Biochemist: The target is a transcription elongation factor from the TACK group, possibly just one domain of it: MCIVGRRRRKKIVKVYKPKIPKIFTCPVCGSKSLNITINRKDGNAYVKCANCKLEWSTNVKSYEETIDIYHKLFDEYIDRLE

The starting antibody Fv is: VH: EVKLLESGGGLVQPGGSQKLSCAASGFPVSSYTMSWVRQAPGKGLEWIGEIRVEGGATNYTPSLKDKFIISRDNAKNTLYLQMSKVRSEDTALYYCARGSALGLEYWGQGTTLTVSS VL: DIVMTQAAFSNPVTLGTSASISCRSSKSLFREGHATLLYWYLQKPGQSPQLLIYQVSRRLSGVPDRFSSSGSGTDFTLRISRVEAEDVGVYYCAQDSYTPLTFGGGTKLEIK

Co-folded model of the target and the binder:
Amino acid sequence: MCIVGRRRRKKIVKVYKPKIPKIFTCPVCGSKSLNITINRKDGNAYVKCANCKLEWSTNVKSYEETIDIYHKLFDEYIDRLE
Amino acid sequence: EVKLLESGGGLVQPGGSQKLSCAASGFPVSSYTMSWVRQAPGKGLEWIGEIRVEGGATNYTPSLKDKFIISRDNAKNTLYLQMSKVRSEDTALYYCARGSALGLEYWGQGTTLTVSS
Amino acid sequence: DIVMTQAAFSNPVTLGTSASISCRSSKSLFREGHATLLYWYLQKPGQSPQLLIYQVSRRLSGVPDRFSSSGSGTDFTLRISRVEAEDVGVYYCAQDSYTPLTFGGGTKLEIK
Repeated sequence: MCIVGRRRRKKIVKVYKPKIPKIFTCPVCGSKSLNITINRKDGNAYVKCANCKLEWSTNVKSYEETIDIYHKLFDEYIDRLE
Repeated sequence: EVKLLESGGGLVQPGGSQKLSCAASGFPVSSYTMSWVRQAPGKGLEWIGEIRVEGGATNYTPSLKDKFIISRDNAKNTLYLQMSKVRSEDTALYYCARGSALGLEYWGQGTTLTVSS
Repeated sequence: DIVMTQAAFSNPVTLGTSASISCRSSKSLFREGHATLLYWYLQKPGQSPQLLIYQVSRRLSGVPDRFSSSGSGTDFTLRISRVEAEDVGVYYCAQDSYTPLTFGGGTKLEIK
């Protein structure tokens, strides 16, 4: 595993995909409390708000990242709340 | 279009077991918290429990916990309520409902369980 | 378990006037850092329940603005202005701030 963050001087590093979930703003309650976790083994992404009851999952393609799941949340969940 | 259809009610003997089904269409049951709610004749609503999205964790009303098991079959897109040792007080209309951040937004029409005495 | 208390009947109302339905919880529904998960459902005669209000005061899309709700802590009120015949039914408050989710006993709205 090799190459991370080489900018000015080269270090020997393995290249890893970032796995750090980023906290997102919950579109329902407005708090910075939305967690998005991708499970590549089961092929699903999980969305959960720590402040309210928002909880959702969707299938994830191998190339999708948490920002892509955040956009799916709007297209497939938020925009369909009626 | 989101739809929920309960089935499996009918007449059962006291002490028996029964399994209710909730067929979902328009969404995957694996993507949402799903709940069972019942209503005895002429009475109010009683939440039985839920099955959550991640890990399939379940929560129950504590007094009902040992009587009911909530499960789902993602391939059949179906939610289940397994009941054991039924009594006359379990006579009710049983609803399934889909949860969201907004509450229980979608409800089925319910299926009636009648426990004979 | 949190007990949600409602009167079984509202005072009967004349069409076009206002109705008010109270709901009280046995424990404060406030939790620091969390939304207050207080809901109102309507069950019209012969129908499944329908969600009207979530998070104390937010109307579900499609619910008329003559429905409003307020409250905090233990005391919550649903107000219906300009009551219409279609508003007849049983109104349930519910909380999910603490597991298990609990409904009130329901308040039947009656027209004079």

Structural biologist: Every structure and binding outcome here is computed by a prediction model rather than measured.

Biochemist: Numbering each chain sequentially, tell me whether VH Ala57Lys with VH Gly99Ala affects binding.

Structural biologist: It seems to: predicted binding weakens sharply. Neither original residue, in CDR-H2 and CDR-H3 respectively, steadily touches the target, yet the variant cannot be placed reliably. The contacts don't explain why, and the starting design remains the baseline.

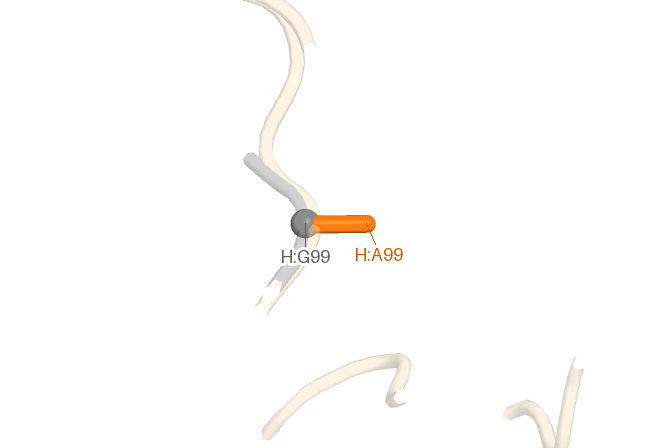
VH Gly99Ala overlaid on the earlier pose, with no target residue close enough to draw; close-ups show old side chains gray, new ones orange and target residues blue. In every panel, a dashed line is a polar contact in that particular model; only those that persist from model to model count as bonds in the text.

Biochemist: What happens to affinity with VH Val53Ala and VH Glu54Lys?

Structural biologist: Predicted affinity falls steeply, and no dependable pose emerges. In the baseline, Val53 rests against target Tyr46, Glu55, Trp56 and Ser57, while Glu54 touches Tyr46. Shrinking the valine could leave a gap, and lysine may be unwelcome near target Lys48. Either could be responsible.

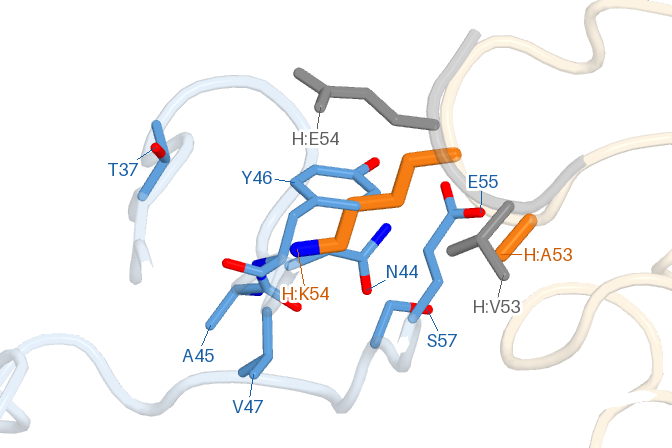
VH Val53Ala and Glu54Lys overlaid on the earlier pose, near target Tyr46, Glu55 and Ser57.

Biochemist: What does VH Arg52Tyr do to affinity?

Structural biologist: It greatly reduces predicted affinity, leaving the pose uncertain. This CDR-H2 arginine forms a salt bridge with target Glu55, which tyrosine cannot replace. That pairing apparently outweighs any repulsion from nearby target Lys48 and Lys53.

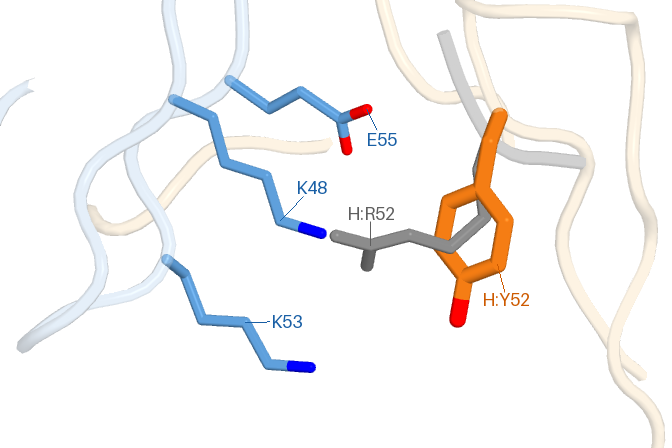
VH Arg52Tyr overlaid on the earlier pose, beside target Lys48, Lys53 and Glu55.

Biochemist: Claim: VL Gln55Phe with VL Asp96Glu beats the baseline. Agree or disagree?

Structural biologist: Disagree; it is predicted to bind far worse, without a trustworthy pose. Gln55 only grazes target Val28, Cys29 and Cys52, whereas Asp96 in CDR-L3 makes a salt bridge with target Lys53. Glutamate keeps the charge but may overreach, or phenylalanine may be too bulky.

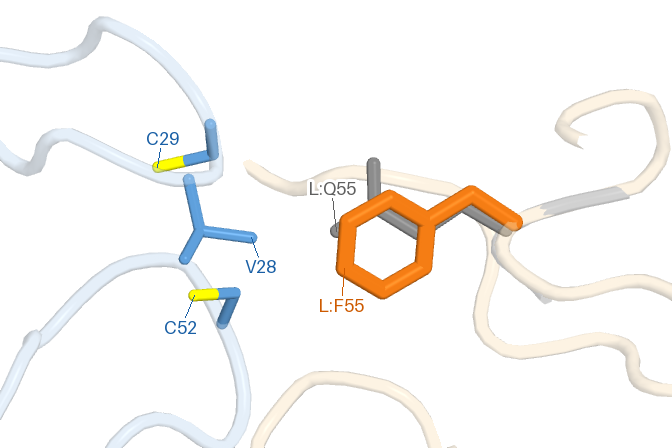
VL Gln55Phe overlaid on the earlier pose, near target Val28, Cys29 and Cys52.

Biochemist: Tell me whether VH Ser31Asp with VL Asp96Tyr affects binding.

Structural biologist: It seems to: modelled binding is much weaker, and the placement is again unreliable. Ser31 in CDR-H1 hydrogen-bonds to the backbone of a target strand at Ser57, where aspartate may fit poorly. Tyrosine also removes the charge that pairs with target Lys53. The trial can't separate these effects.

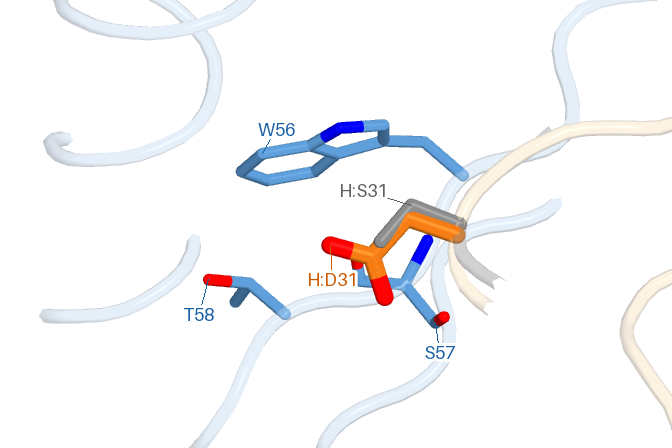
VH Ser31Asp overlaid on the earlier pose, beside target Trp56, Ser57 and Thr58.

Biochemist: What happens to affinity with VL Ala35Val?

Structural biologist: Predicted affinity rises. This CDR-L1 position keeps its backbone hydrogen bonds to target Asn51, and valine adds packing against Asn51 and Cys52, probably filling space that alanine leaves empty. Other contacts shift, including a new salt bridge from VH Glu54 to target Lys48. This becomes the baseline.

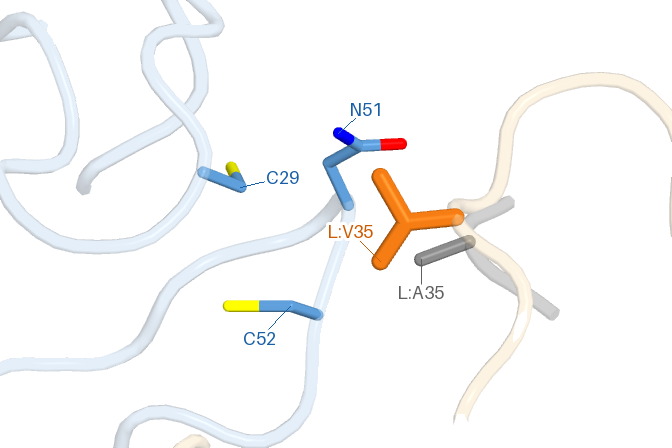
VL Ala35Val beside target Cys29, Asn51 and Cys52.

Biochemist: What do VH Tyr106Phe and VL Leu60Ala do to affinity?

Structural biologist: They reduce it in the prediction. Tyr106 leans on target Arg80, but phenylalanine only brushes it, and alanine gives up leucine's faint contact with that arginine. A salt bridge from VL Arg59 to target Glu82 also disappears. The grip on this end of the target seems looser, so neither change stays.

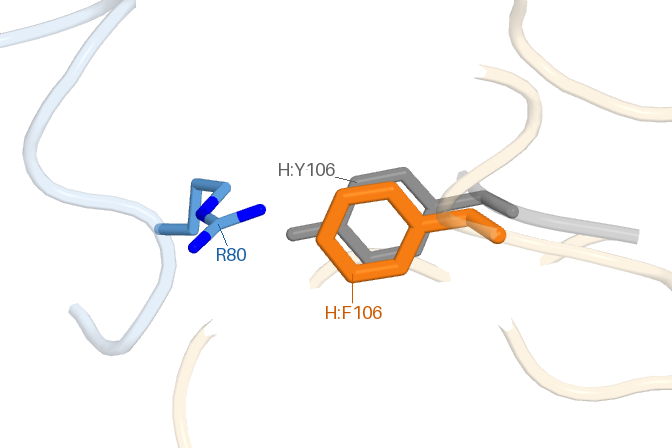
VH Tyr106Phe beside target Arg80.

Biochemist: Claim: VH Gly99Ser with VH Ser100Asn binds better. Agree or disagree?

Structural biologist: Disagree; the prediction is about equal. Position 99 still has no lasting target contact. Asn100 keeps serine's packing against target Tyr77 and adds a hydrogen bond to it, perhaps worth little more than bonding to water. The baseline stands.

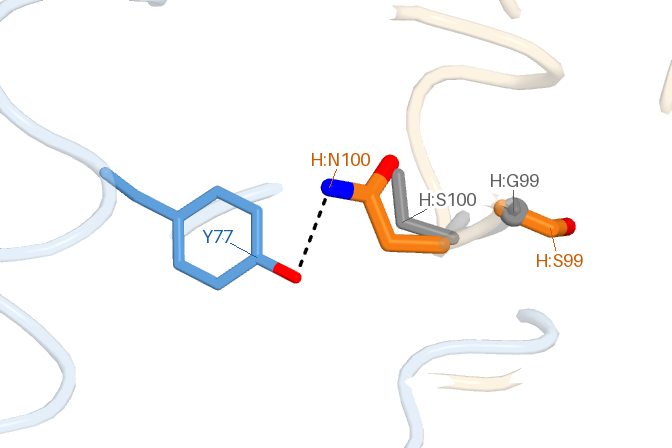
VH Ser100Asn and Gly99Ser near target Tyr77.

Biochemist: Tell me whether VH Arg52Tyr with VL Leu60Thr affects binding.

Structural biologist: It seems to: predicted binding drops drastically, with no credible pose. Leu60 has only a glancing contact with target Arg80. Losing the Arg52 salt bridge to target Glu55 is the likelier cause, since Arg52Tyr alone gives a similar result.

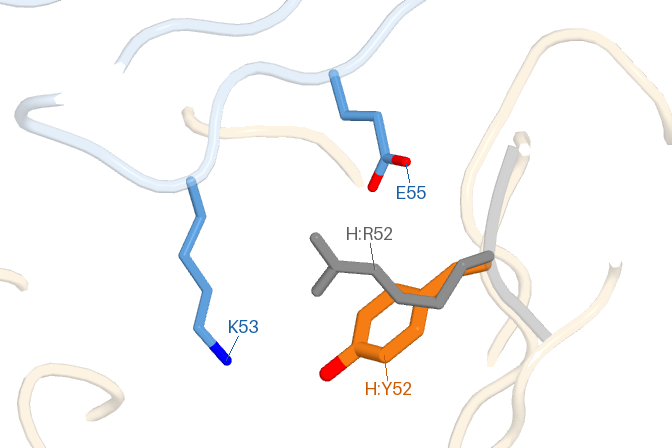
VH Arg52Tyr overlaid on the earlier pose, beside target Lys53 and Glu55.

Biochemist: What happens to affinity with VH Ser100Asp and VL Ser61Lys?

Structural biologist: It rises in the model. Asp100 hydrogen-bonds to target Tyr77, as asparagine does, but also forms a salt bridge with target Arg80. Lys61 in CDR-L2 loses serine's backbone bond to Arg80, keeps the bond to target Asp79, and lies along Asp79, Arg80 and Glu82. Better charge matching is plausible, though neither change is isolated. Both enter the baseline.

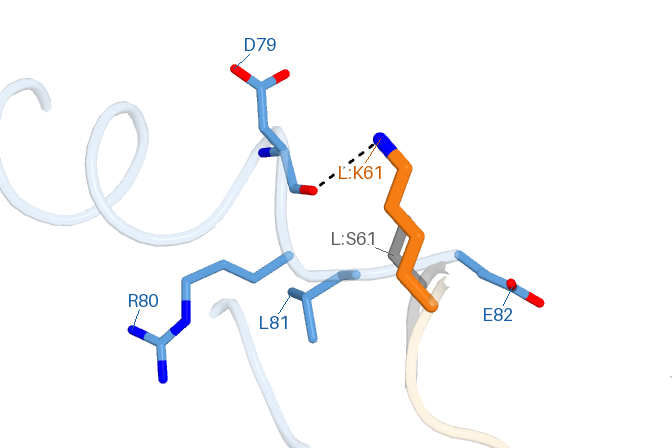
VL Ser61Lys beside target Asp79, Arg80, Leu81 and Glu82.

Biochemist: What do VH Ser30Leu and VH Ala101Phe do to affinity?

Structural biologist: They lower predicted affinity greatly. Leu30 retains the backbone hydrogen bond to target Ser57. Phe101 in CDR-H3 keeps alanine's contacts with target Val28 and Leu54 and also reaches Tyr77. The ring might crowd that spot, but the contacts alone don't account for the drop.

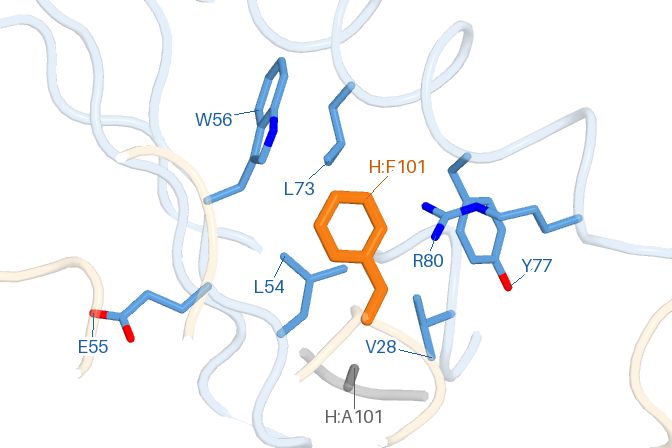
VH Ala101Phe among target residues including Val28, Leu54 and Tyr77.

Biochemist: Claim: VH Ser31Ala with VL Val35Tyr improves on the baseline. Agree or disagree?

Structural biologist: Disagree; it is expected to bind worse. Ala31 keeps the backbone pairing with target Ser57 but loses the hydroxyl's bond. Tyr35 touches target Cys29 instead of nestling against Asn51 and Cys52, and loses its backbone-to-backbone bond with Asn51. Either loss could matter.

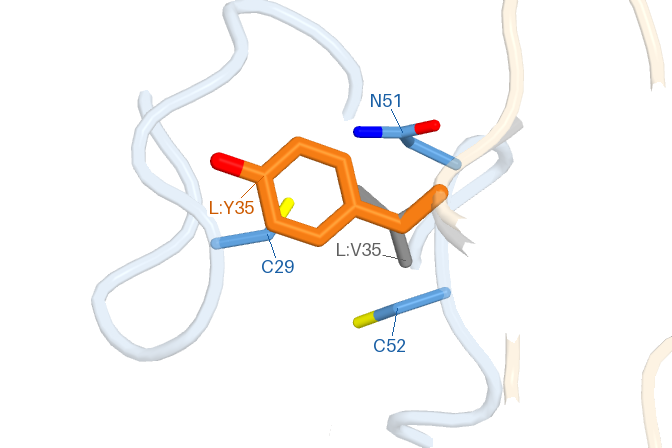
VL Val35Tyr beside target Cys29, Asn51 and Cys52.

Biochemist: Tell me whether VH Ser30Leu with VH Ser31Arg affects binding.

Structural biologist: It seems to: computed binding weakens. Both positions keep their hydrogen bonds to target Ser57, and Arg31 adds packing against Trp56 and Ser57 and a bond to Thr58. VH Leu102 does lose touch with target Leu81, but the contacts offer no clear explanation. Both Leu30 variants fare worse, though each carries another change.

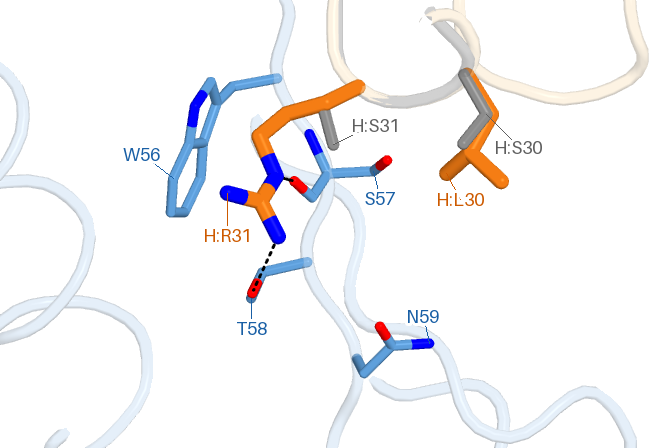
VH Ser31Arg and Ser30Leu near target Trp56, Ser57, Thr58 and Asn59.

Biochemist: What happens to affinity with VH Ser30Asn and VH Leu102Phe?

Structural biologist: Predicted affinity rises. Asn30 preserves the backbone bond to target Ser57. Phe102 keeps leucine's contacts with target Tyr77, Arg80 and Leu81 and extends to Val28, perhaps covering this largely hydrophobic patch more fully. VH Glu50 gains a salt bridge to target Lys53, while VH Glu54 loses its bridge to Lys48. The credit can't be divided, and both changes join the baseline.

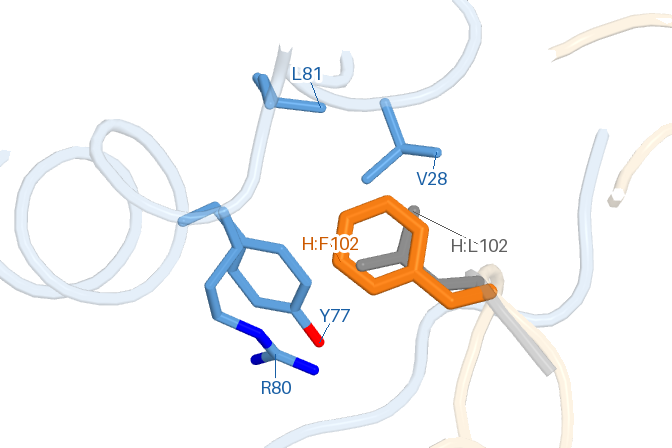
VH Leu102Phe beside target Val28, Tyr77, Arg80 and Leu81.

Biochemist: What do VH Tyr32Trp and VH Val53Tyr do to affinity?

Structural biologist: They leave predicted affinity about the same. Trp32 adds packing against target Tyr77 but gives up tyrosine's hydrogen bonds to target Glu76 and Arg80. Tyr53 touches the same residues as valine, while VH Thr33 loses its bond to target Glu55. Gains and losses may cancel, and the baseline stays.

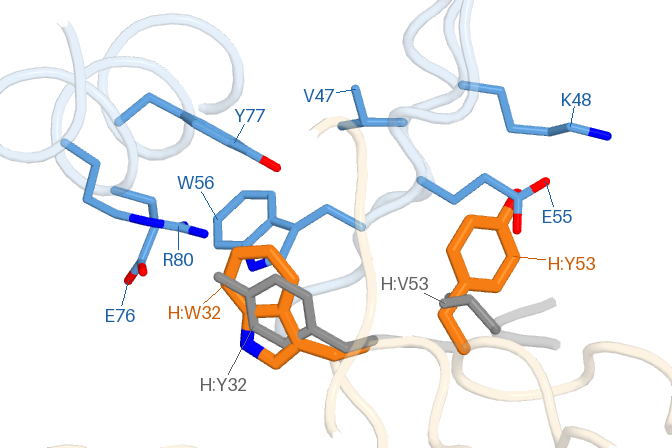
VH Val53Tyr and Tyr32Trp near target residues including Glu55, Trp56, Glu76, Tyr77 and Arg80.

Biochemist: Which design is best overall?

Structural biologist: The one carrying VH Ser30Asn, Ser100Asp and Leu102Phe with VL Ala35Val and Ser61Lys. It is predicted to bind far better than the start, with a confidently modelled interface: VH: EVKLLESGGGLVQPGGSQKLSCAASGFPVNSYTMSWVRQAPGKGLEWIGEIRVEGGATNYTPSLKDKFIISRDNAKNTLYLQMSKVRSEDTALYYCARGDAFGLEYWGQGTTLTVSS VL: DIVMTQAAFSNPVTLGTSASISCRSSKSLFREGHVTLLYWYLQKPGQSPQLLIYQVSRRLKGVPDRFSSSGSGTDFTLRISRVEAEDVGVYYCAQDSYTPLTFGGGTKLEIK

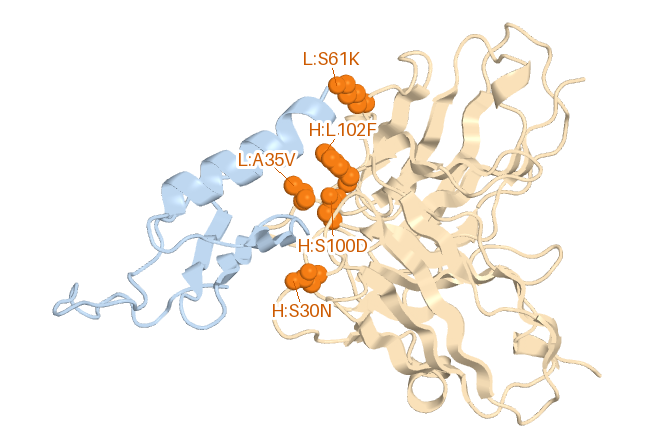
The final complex, with the target pale blue, the binder pale orange and side chains that differ from the start as orange spheres.

Biochemist: So what does this target want from a binder?

Structural biologist: The predictions favor matched charges: VH Arg52 for target Glu55, VH Glu50 and VL Asp96 for target Lys53, and VH Asp100 and Glu105 for target Arg80. They favor small polar residues at VH 30 and 31 along target Ser57, VH Tyr32 bonding to target Glu76 and Arg80, and VL Lys61 beside the target's acidic end.

Packing seems to depend on size: valine at VL 35 against target Asn51 and Cys52, valine or possibly tyrosine at VH 53 near target Tyr46, and a small VH Ala101 next to an aromatic Phe102 at target Val28.

The clearest thing to avoid is trading VH Arg52 for tyrosine. Paired changes also argue, less firmly, against replacing VL Asp96, trimming the contacts around target Arg80, or putting bulky residues at VH 30, 31 and 101 or VL 35.